Target, a DUF3617 family protein from Sphingomonadales (possibly a single domain of it): MRLRFAIPLMLVPFSAEAQPAPDLKALQGFAPGAWQVTAIGGQSSSSQCLQDSAALLMGGRPGAQCSFSIIADSADSGTVTYRCSSGRSGRTSIRRDAKGIFTVDAQGLENGHPFQDRSEWRRSGGC

Starting design, an 84-residue minibinder: DDEEEVNVVNFGDDRSAFAIFPWGDDDGPDVAPFPPVRNAEEARRALAEEFPDYDVELLSERFRPAPPGADRDYTVLRFRLRRR

Computed backbone of the complex, before any changes:
């Protein structure tokens, strides 16, 4: 198995005023509403109302004062890193599998505790 | 310079993992994907393959139960990478 590590120099100029969701091509089909979240490789399923795509990039957990950096941006997939003043930082890869269906692979640290979640997000309607 | 510490976090239930690189000029850690590994020796070999100019030494292996609000236990593997 081949492992590739990016050796990024993370000099990212963040705007302190507005931290909207980054403009990933794969997210252009995102719509606010009710989303069914199913853990991949697990048994949990839940529903969550999303107002914007930033919540999707953070695995459905809200963060405070988050800054995003785009690592990859393709028509149907993208990868970002982010840091929040709330003590959360992470790297999230998304893939749009179909209209209203995303696979989200989120990993990072929350208050010093690592997390890694893989989930399918499927829009189910309005809230 | 010629010595780095790398943490590999391993979630054992499906052997998913990622690496944490503490880079010197950043305020926060750099998180990168890591292959699924079954044990510390597999992680050491994966690091040695990615960084062939470095000696890779396991410093510690620590199990952590899932923190409150989380459902996954994890193991932290700390490695020293020293340039040959």
């Amino acid at each position: 198995m081949r492992l590739r590590f990016a050796i990024p120099l993370m000099l990212v100029p963040f705007s302190a005023e507005a931290q909207p969701a980054p403009d990933l091509k794969a997210l252009q089909g995102f719509a606010p509403g009710a989303w069914q979240v199913t853990a991949i490789g697990g048994q949990s399923s839940s529903s969550q109302c999303l107002q914007d795509s930033a919540a999707l990039l953070m695995g459905g957990r809200p963060g405070a004062q988050c800054s995003f950096s785009i690592i990859a941006d393709s028509a149907d997939s993208g990868t970002v890193t982010y840091r929040c003043s709330s003590g959360r930082s992470g790297r999230t890869s998304i893939r749009r599998d179909a209209k209203g269906i995303f696979t989200v692979d989120a990993q990072g640290l929350e208050n010093g505790h690592p997390f890694q979640d893989r989930s399918e997000w499927r829009r189910s309607g309005g809230c | 310079d010629d010595e780095e510490e790398v943490n590999v976090v391993n979630f054992g239930d499906d052997r998913s993992a990622f690496a944490i690189f503490p880079w010197g000029d950043d305020d926060g850690p750099d998180v990168a994907p890591f292959p699924p590994v079954r044990n510390a020796e597999e992680a050491r070999r994966a690091l040695a393959e990615e960084f062939p100019d470095y000696d890779v030494e396991l410093l510690s292996e620590r199990f952590r139960p899932a923190p409150p609000g989380a459902d996954r236990d994890y193991t932290v593997l700390r490695f020293r990478l020293r340039r040959r």

The site lies on the target's strands. Binder Val9, Phe11, Phe18 and Tyr74 gather around target Pro114, while binder Ile20 and Pro29 rest on target Leu109. The target's Gln107, His113, Gln116 and arginines add polar character. Every structure and binding outcome here is computed from modelled complexes, not measured.

## Round 1: positions 27, 67 and 74

With Asp27 to Asn, Pro67 to Thr and Tyr74 to Val, predicted association with the target deteriorates. Beforehand, Asp27 grazes target Arg83, Pro67 leans on target His113, and Tyr74 lies against target Pro114. The variant has no reliable pose, and no one swap can be blamed. The starting design remains the current lead.

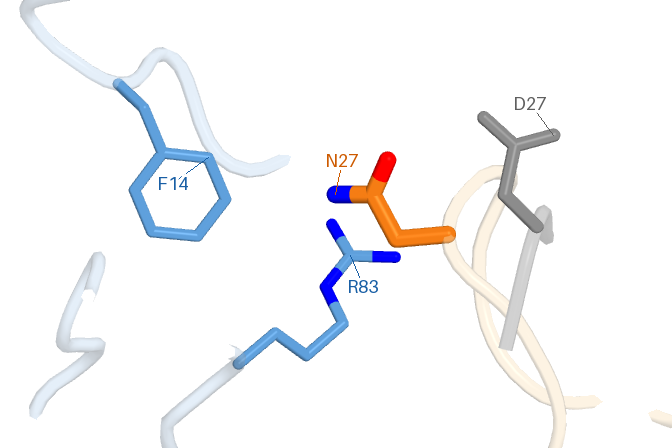
Asp27 to Asn, overlaid on the earlier pose near target Phe14 and Arg83, with the old side chain gray, the new one orange and target residues blue. Here and below, any dashes link polar atoms that lie close in one sampled model; some don't hold up in repeat predictions, and the text doesn't count them.

## Round 2: position 74

Against the current lead, the Tyr74 to Val variant loses on predicted affinity. No convincing pose emerges. Valine is probably too short to replace the ring on target Pro114, and it has no hydroxyl. Tyrosine stays.

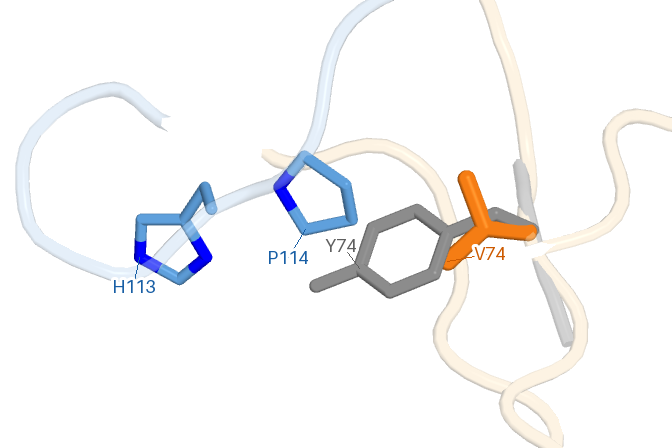
Tyr74 to Val, overlaid on the earlier pose beside target His113 and Pro114.

## Round 3: position 67

For the Pro67 to Thr variant, computed binding strength shrinks, and the pose becomes uncertain. Proline touches target His113 and restricts the backbone of its own loop, and this version of the binder may depend on either effect. The swap is set aside.

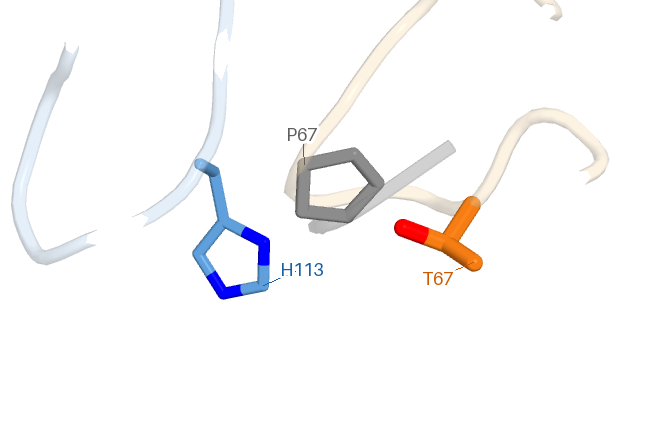
Pro67 to Thr, with target His113.

## Round 4: positions 11, 18 and 33

With Phe11 to Gln, Phe18 to Gly and Pro33 to Asp, modelled association weakens and the placement is unreliable. The two rings had covered target Pro114 and Gln116, with Phe11 also reaching target Phe115 and Phe18 target Gln107. Pro33 had met target Arg91. Removing so much nonpolar surface is a plausible cause, though the swaps cannot be separated. None is kept.

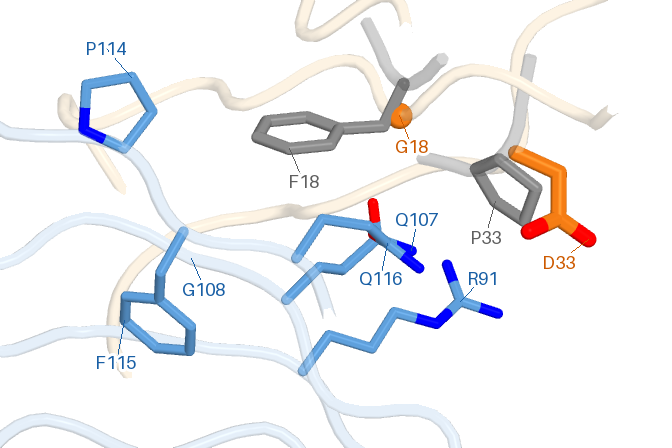
Phe18 to Gly and Pro33 to Asp, with target Arg91, Gln107, Pro114 and Gln116.

## Round 5: positions 18, 21 and 26

The variant with Phe18 to Ile, Phe21 to Tyr and Asp26 to Glu beats the current lead on predicted affinity. Isoleucine, a branched residue well suited to a strand, keeps target Gln107 and Gln116 but gives up Pro114. Positions 21 and 26 make no lasting contact before or after.

The pose shifts. Asp27 now lies against target Arg83 with a backbone hydrogen bond between them, Pro33 meets target Gln107, and Pro29 mostly leaves target Leu109. The new seating may explain the gain, but no single swap earns the credit. All three carry forward.

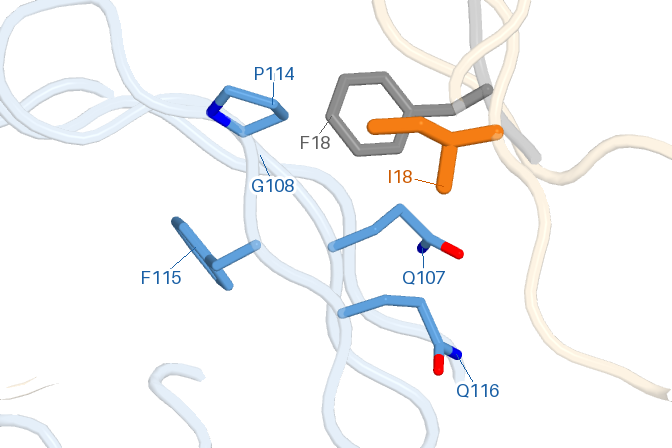
Phe18 to Ile, with target Gln107, Pro114 and Gln116.

## Round 6: position 64

For the Arg64 to Glu variant, predicted binding strength is about unchanged. Neither side chain on this strand steadily touches the target, which probably explains why reversing the charge matters so little. The current lead stands.

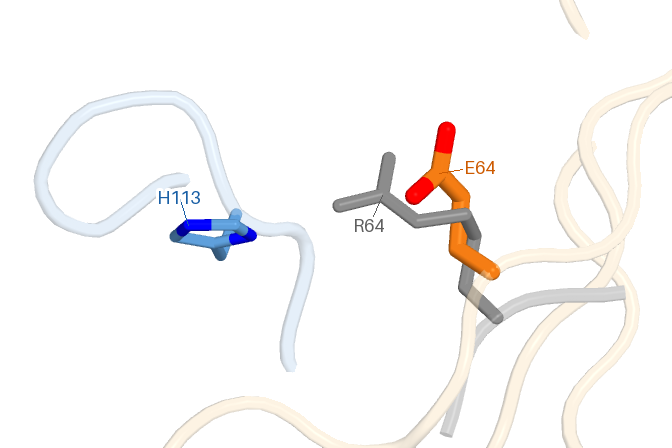
Arg64 to Glu, with target His113.

## Round 7: position 29

With Pro29 to Tyr, computed association holds. Where proline only brushes target Leu109, tyrosine settles against it and hydrogen-bonds to target Ser89. Ile20 also regains Leu109, but the backbone hydrogen bond between Asp27 and target Arg83 disappears. Gains and losses may cancel, and proline is retained.

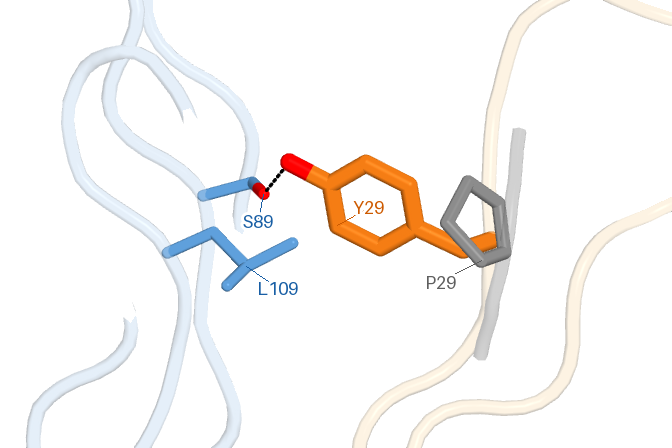
Pro29 to Tyr, with target Ser89 and Leu109.

## Round 8: positions 16, 20 and 31

Against the current lead, the variant with Ser16 to Asn, Ile20 to Met and Val31 to Glu loses heavily on predicted affinity and has no dependable pose. Ser16 had only skimmed target Gln116, and Ile20 target Leu109, while Val31 sat on target Gly108 and Leu109. A charge on that nonpolar patch could be costly, but it is not tested alone. All three are dropped.

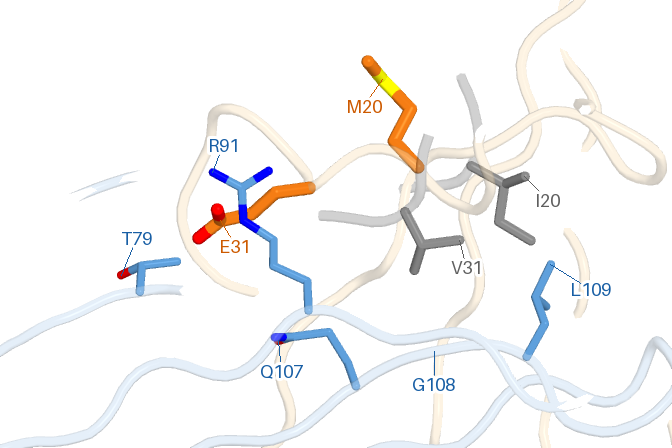
Val31 to Glu and Ile20 to Met, overlaid on the earlier pose near target Arg91, Gln107, Gly108 and Leu109.

## Round 9: positions 11, 20 and 31

For the variant with Phe11 to Met, Ile20 to Leu and Val31 to Ile, modelled binding strength falls sharply, leaving no trustworthy pose. All three sites stay hydrophobic, so shape may matter. Flexible methionine might poorly replace the flat ring across target Pro114, Phe115 and Gln116, though the two swaps near target Leu109 could contribute. The current lead is unchanged.

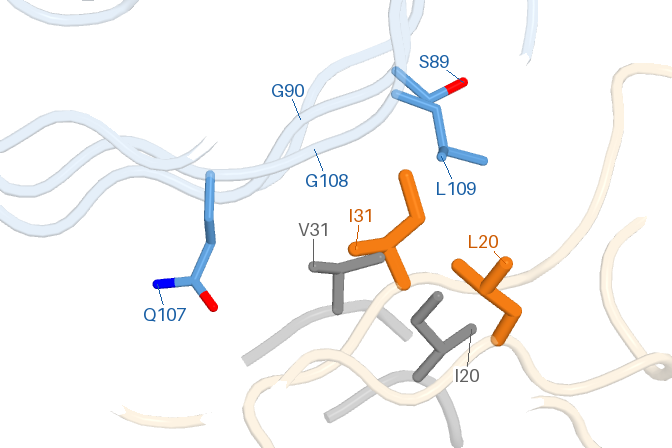
Val31 to Ile and Ile20 to Leu, with target Gln107, Gly108 and Leu109.

## Round 10: position 9

With Val9 to Trp, predicted association deteriorates badly, and the binder finds no clear placement. Valine fits against target Pro114 alongside Phe11 and Tyr74, where a bulky indole probably has too little room. Valine stays.

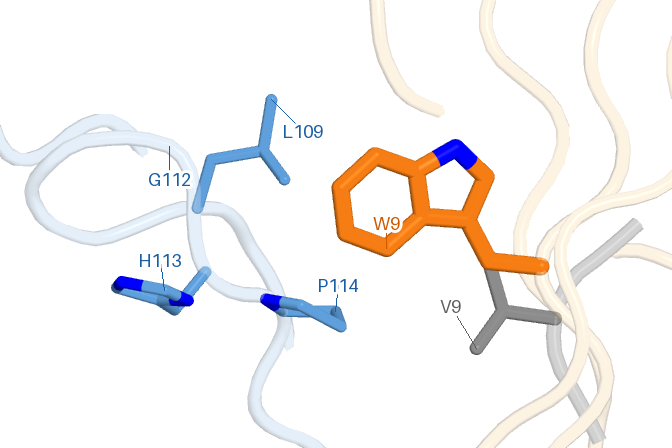
Val9 to Trp, with target Leu109, Gly112, His113 and Pro114.

## Round 11: position 74

The Tyr74 to Phe variant trails the current lead widely on predicted affinity and lacks a credible pose. In the current lead, tyrosine both covers target Pro114 and hydrogen-bonds to target His113. Phenylalanine removes only the hydroxyl, suggesting that the ring alone is not enough. The swap is discarded.

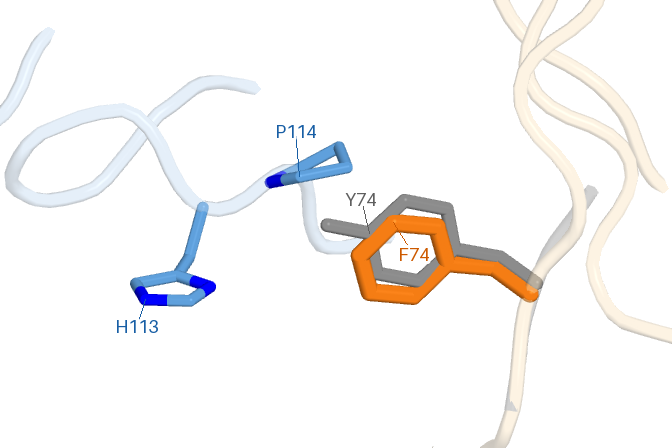
Tyr74 to Phe, with target His113 and Pro114.

## Round 12: position 27

For the Asp27 to Asn variant, computed binding strength grows greatly. Aspartate had engaged only target Arg83. Asparagine hydrogen-bonds to target Ser69 and to both the side chain and backbone of target Thr81, while nestling against Thr81, Tyr82 and Arg83. Its neighbours join in, Asp25 hydrogen-bonding to target Thr81 and Glu26 to target Ser69.

An amide can donate hydrogen bonds as well as accept them, which likely lets this loop anchor itself. The same swap was present in round 1, but on an earlier design and with two swaps that each hurt alone. It now carries forward.

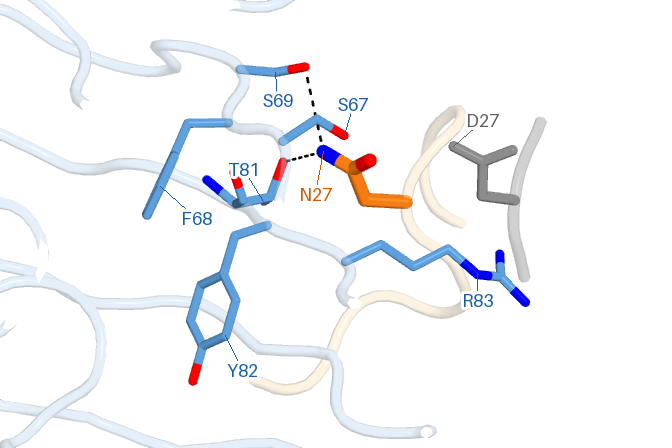
Asp27 to Asn, with the old binder overlaid on the new pose near target Ser69, Thr81, Tyr82 and Arg83.

## Round 13: position 7

With Asn7 to Asp, modelled association holds roughly level. This first-strand position has no persistent target contact in either form, so the added charge probably has little to act on. Asparagine remains.

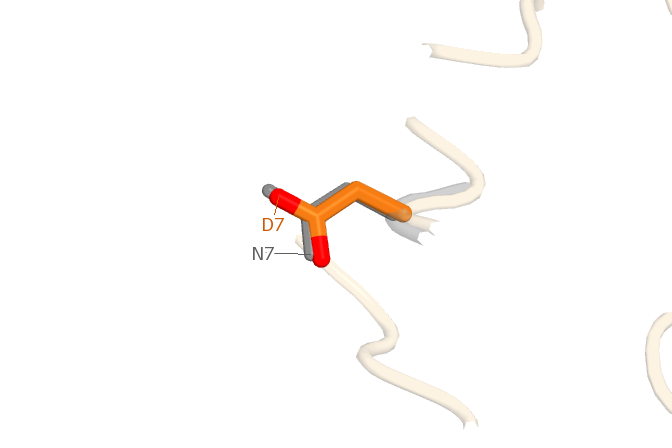
Asn7 to Asp, with no target residue near enough to draw.

## Round 14: positions 30, 64 and 67

Against the current lead, the variant with Asp30 to Lys, Arg64 to Glu and Pro67 to Thr wins on predicted affinity. The contacts do not explain why. Asp30's salt bridge with target Arg91 gives way to a lysine lying against that arginine, like charges close together. Position 64 stays off the target, and Thr67 loses proline's contact with target His113.

On earlier designs, Arg64 to Glu alone was neutral and Pro67 to Thr alone was harmful, so context appears to matter. The three carry forward as a set.

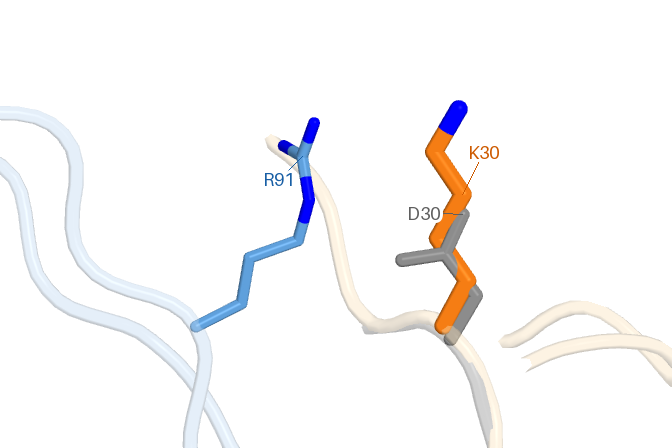
Asp30 to Lys, with target Arg91.

## Round 15: positions 26, 31 and 72

For the variant with Glu26 to Ala, Val31 to Ile and Arg72 to Phe, predicted binding strength drops steeply. Alanine loses the hydrogen bond to target Ser69 and only grazes target Arg83. Phenylalanine loses arginine's hydrogen bond to the backbone of target Gln116. Isoleucine touches target Gln107, Gly108 and Leu109, as valine does. The lost polar links are the likelier cause, though neither is isolated. No swap is kept.

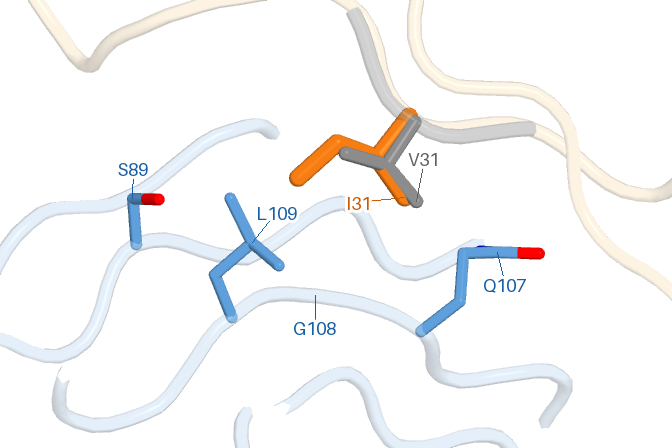
Val31 to Ile, with target Ser89, Gln107, Gly108 and Leu109.

## Round 16: position 74

With Tyr74 to Val, now on the current lead, computed association deteriorates severely and the pose is again unresolved. Valine offers neither a hydroxyl for target His113 nor a ring for target Pro114, and the gains elsewhere apparently cannot compensate. Tyrosine stays.

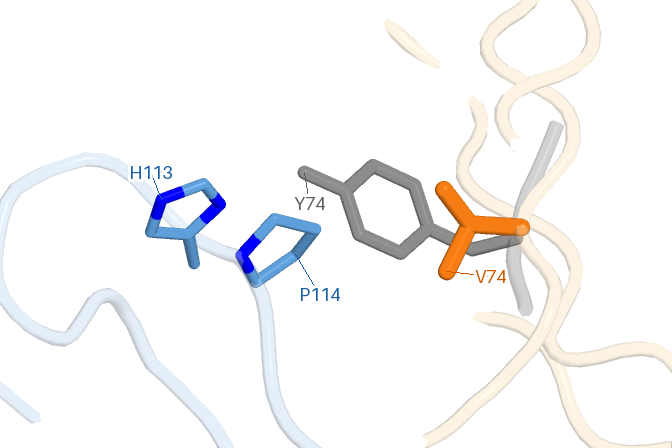
Tyr74 to Val, overlaid on the earlier pose beside target His113 and Pro114.

## The final design

The best design is the lead from round 14: DDEEEVNVVNFGDDRSAIAIYPWGDENGPKVAPFPPVRNAEEARRALAEEFPDYDVELLSERFEPATPGADRDYTVLRFRLRRR

It carries Phe18 to Ile, Phe21 to Tyr, Asp26 to Glu, Asp27 to Asn, Asp30 to Lys, Arg64 to Glu and Pro67 to Thr. Its predicted binding is far better than the starting design's, and its interface is modelled with confidence.

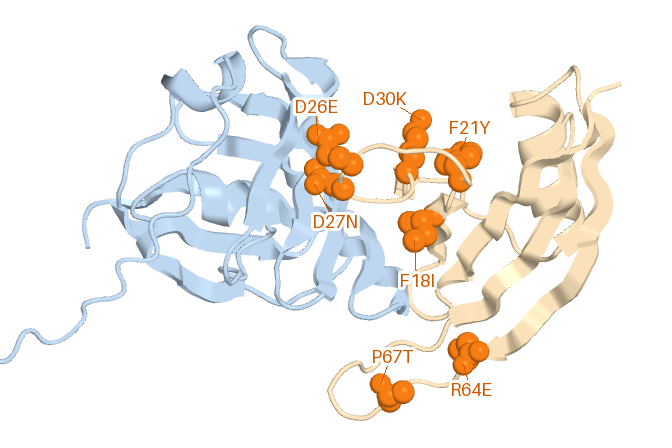
The whole final complex, with the target pale blue, the binder pale orange and side chains that differ from the start as orange spheres.

## What this target wants

Around target His113 to Gln116, the predictions favor tyrosine at binder position 74, supplying both ring and hydroxyl, and a compact side chain such as valine at 9. Phe11 and the backbone-bonding Arg72 also look worth keeping, though each was changed only alongside other swaps. Across target Gln107 to Leu109, the favored designs use modest nonpolar residues: Ile18, Val31 and Pro33. At target Ser69 and Thr81 to Arg83, the predictions favor a hydrogen-bonding loop, with a neutral amide at 27 supported by Asp25 and Glu26.

They disfavor shortening Tyr74 or removing its hydroxyl, putting tryptophan at 9, and combinations that strip away the central nonpolar contacts or the flanking hydrogen bonds. Charge changes at 7 and 64, off the interface, make little predicted difference, while Lys30 and Thr67 are supported only as part of the set in which they arrived.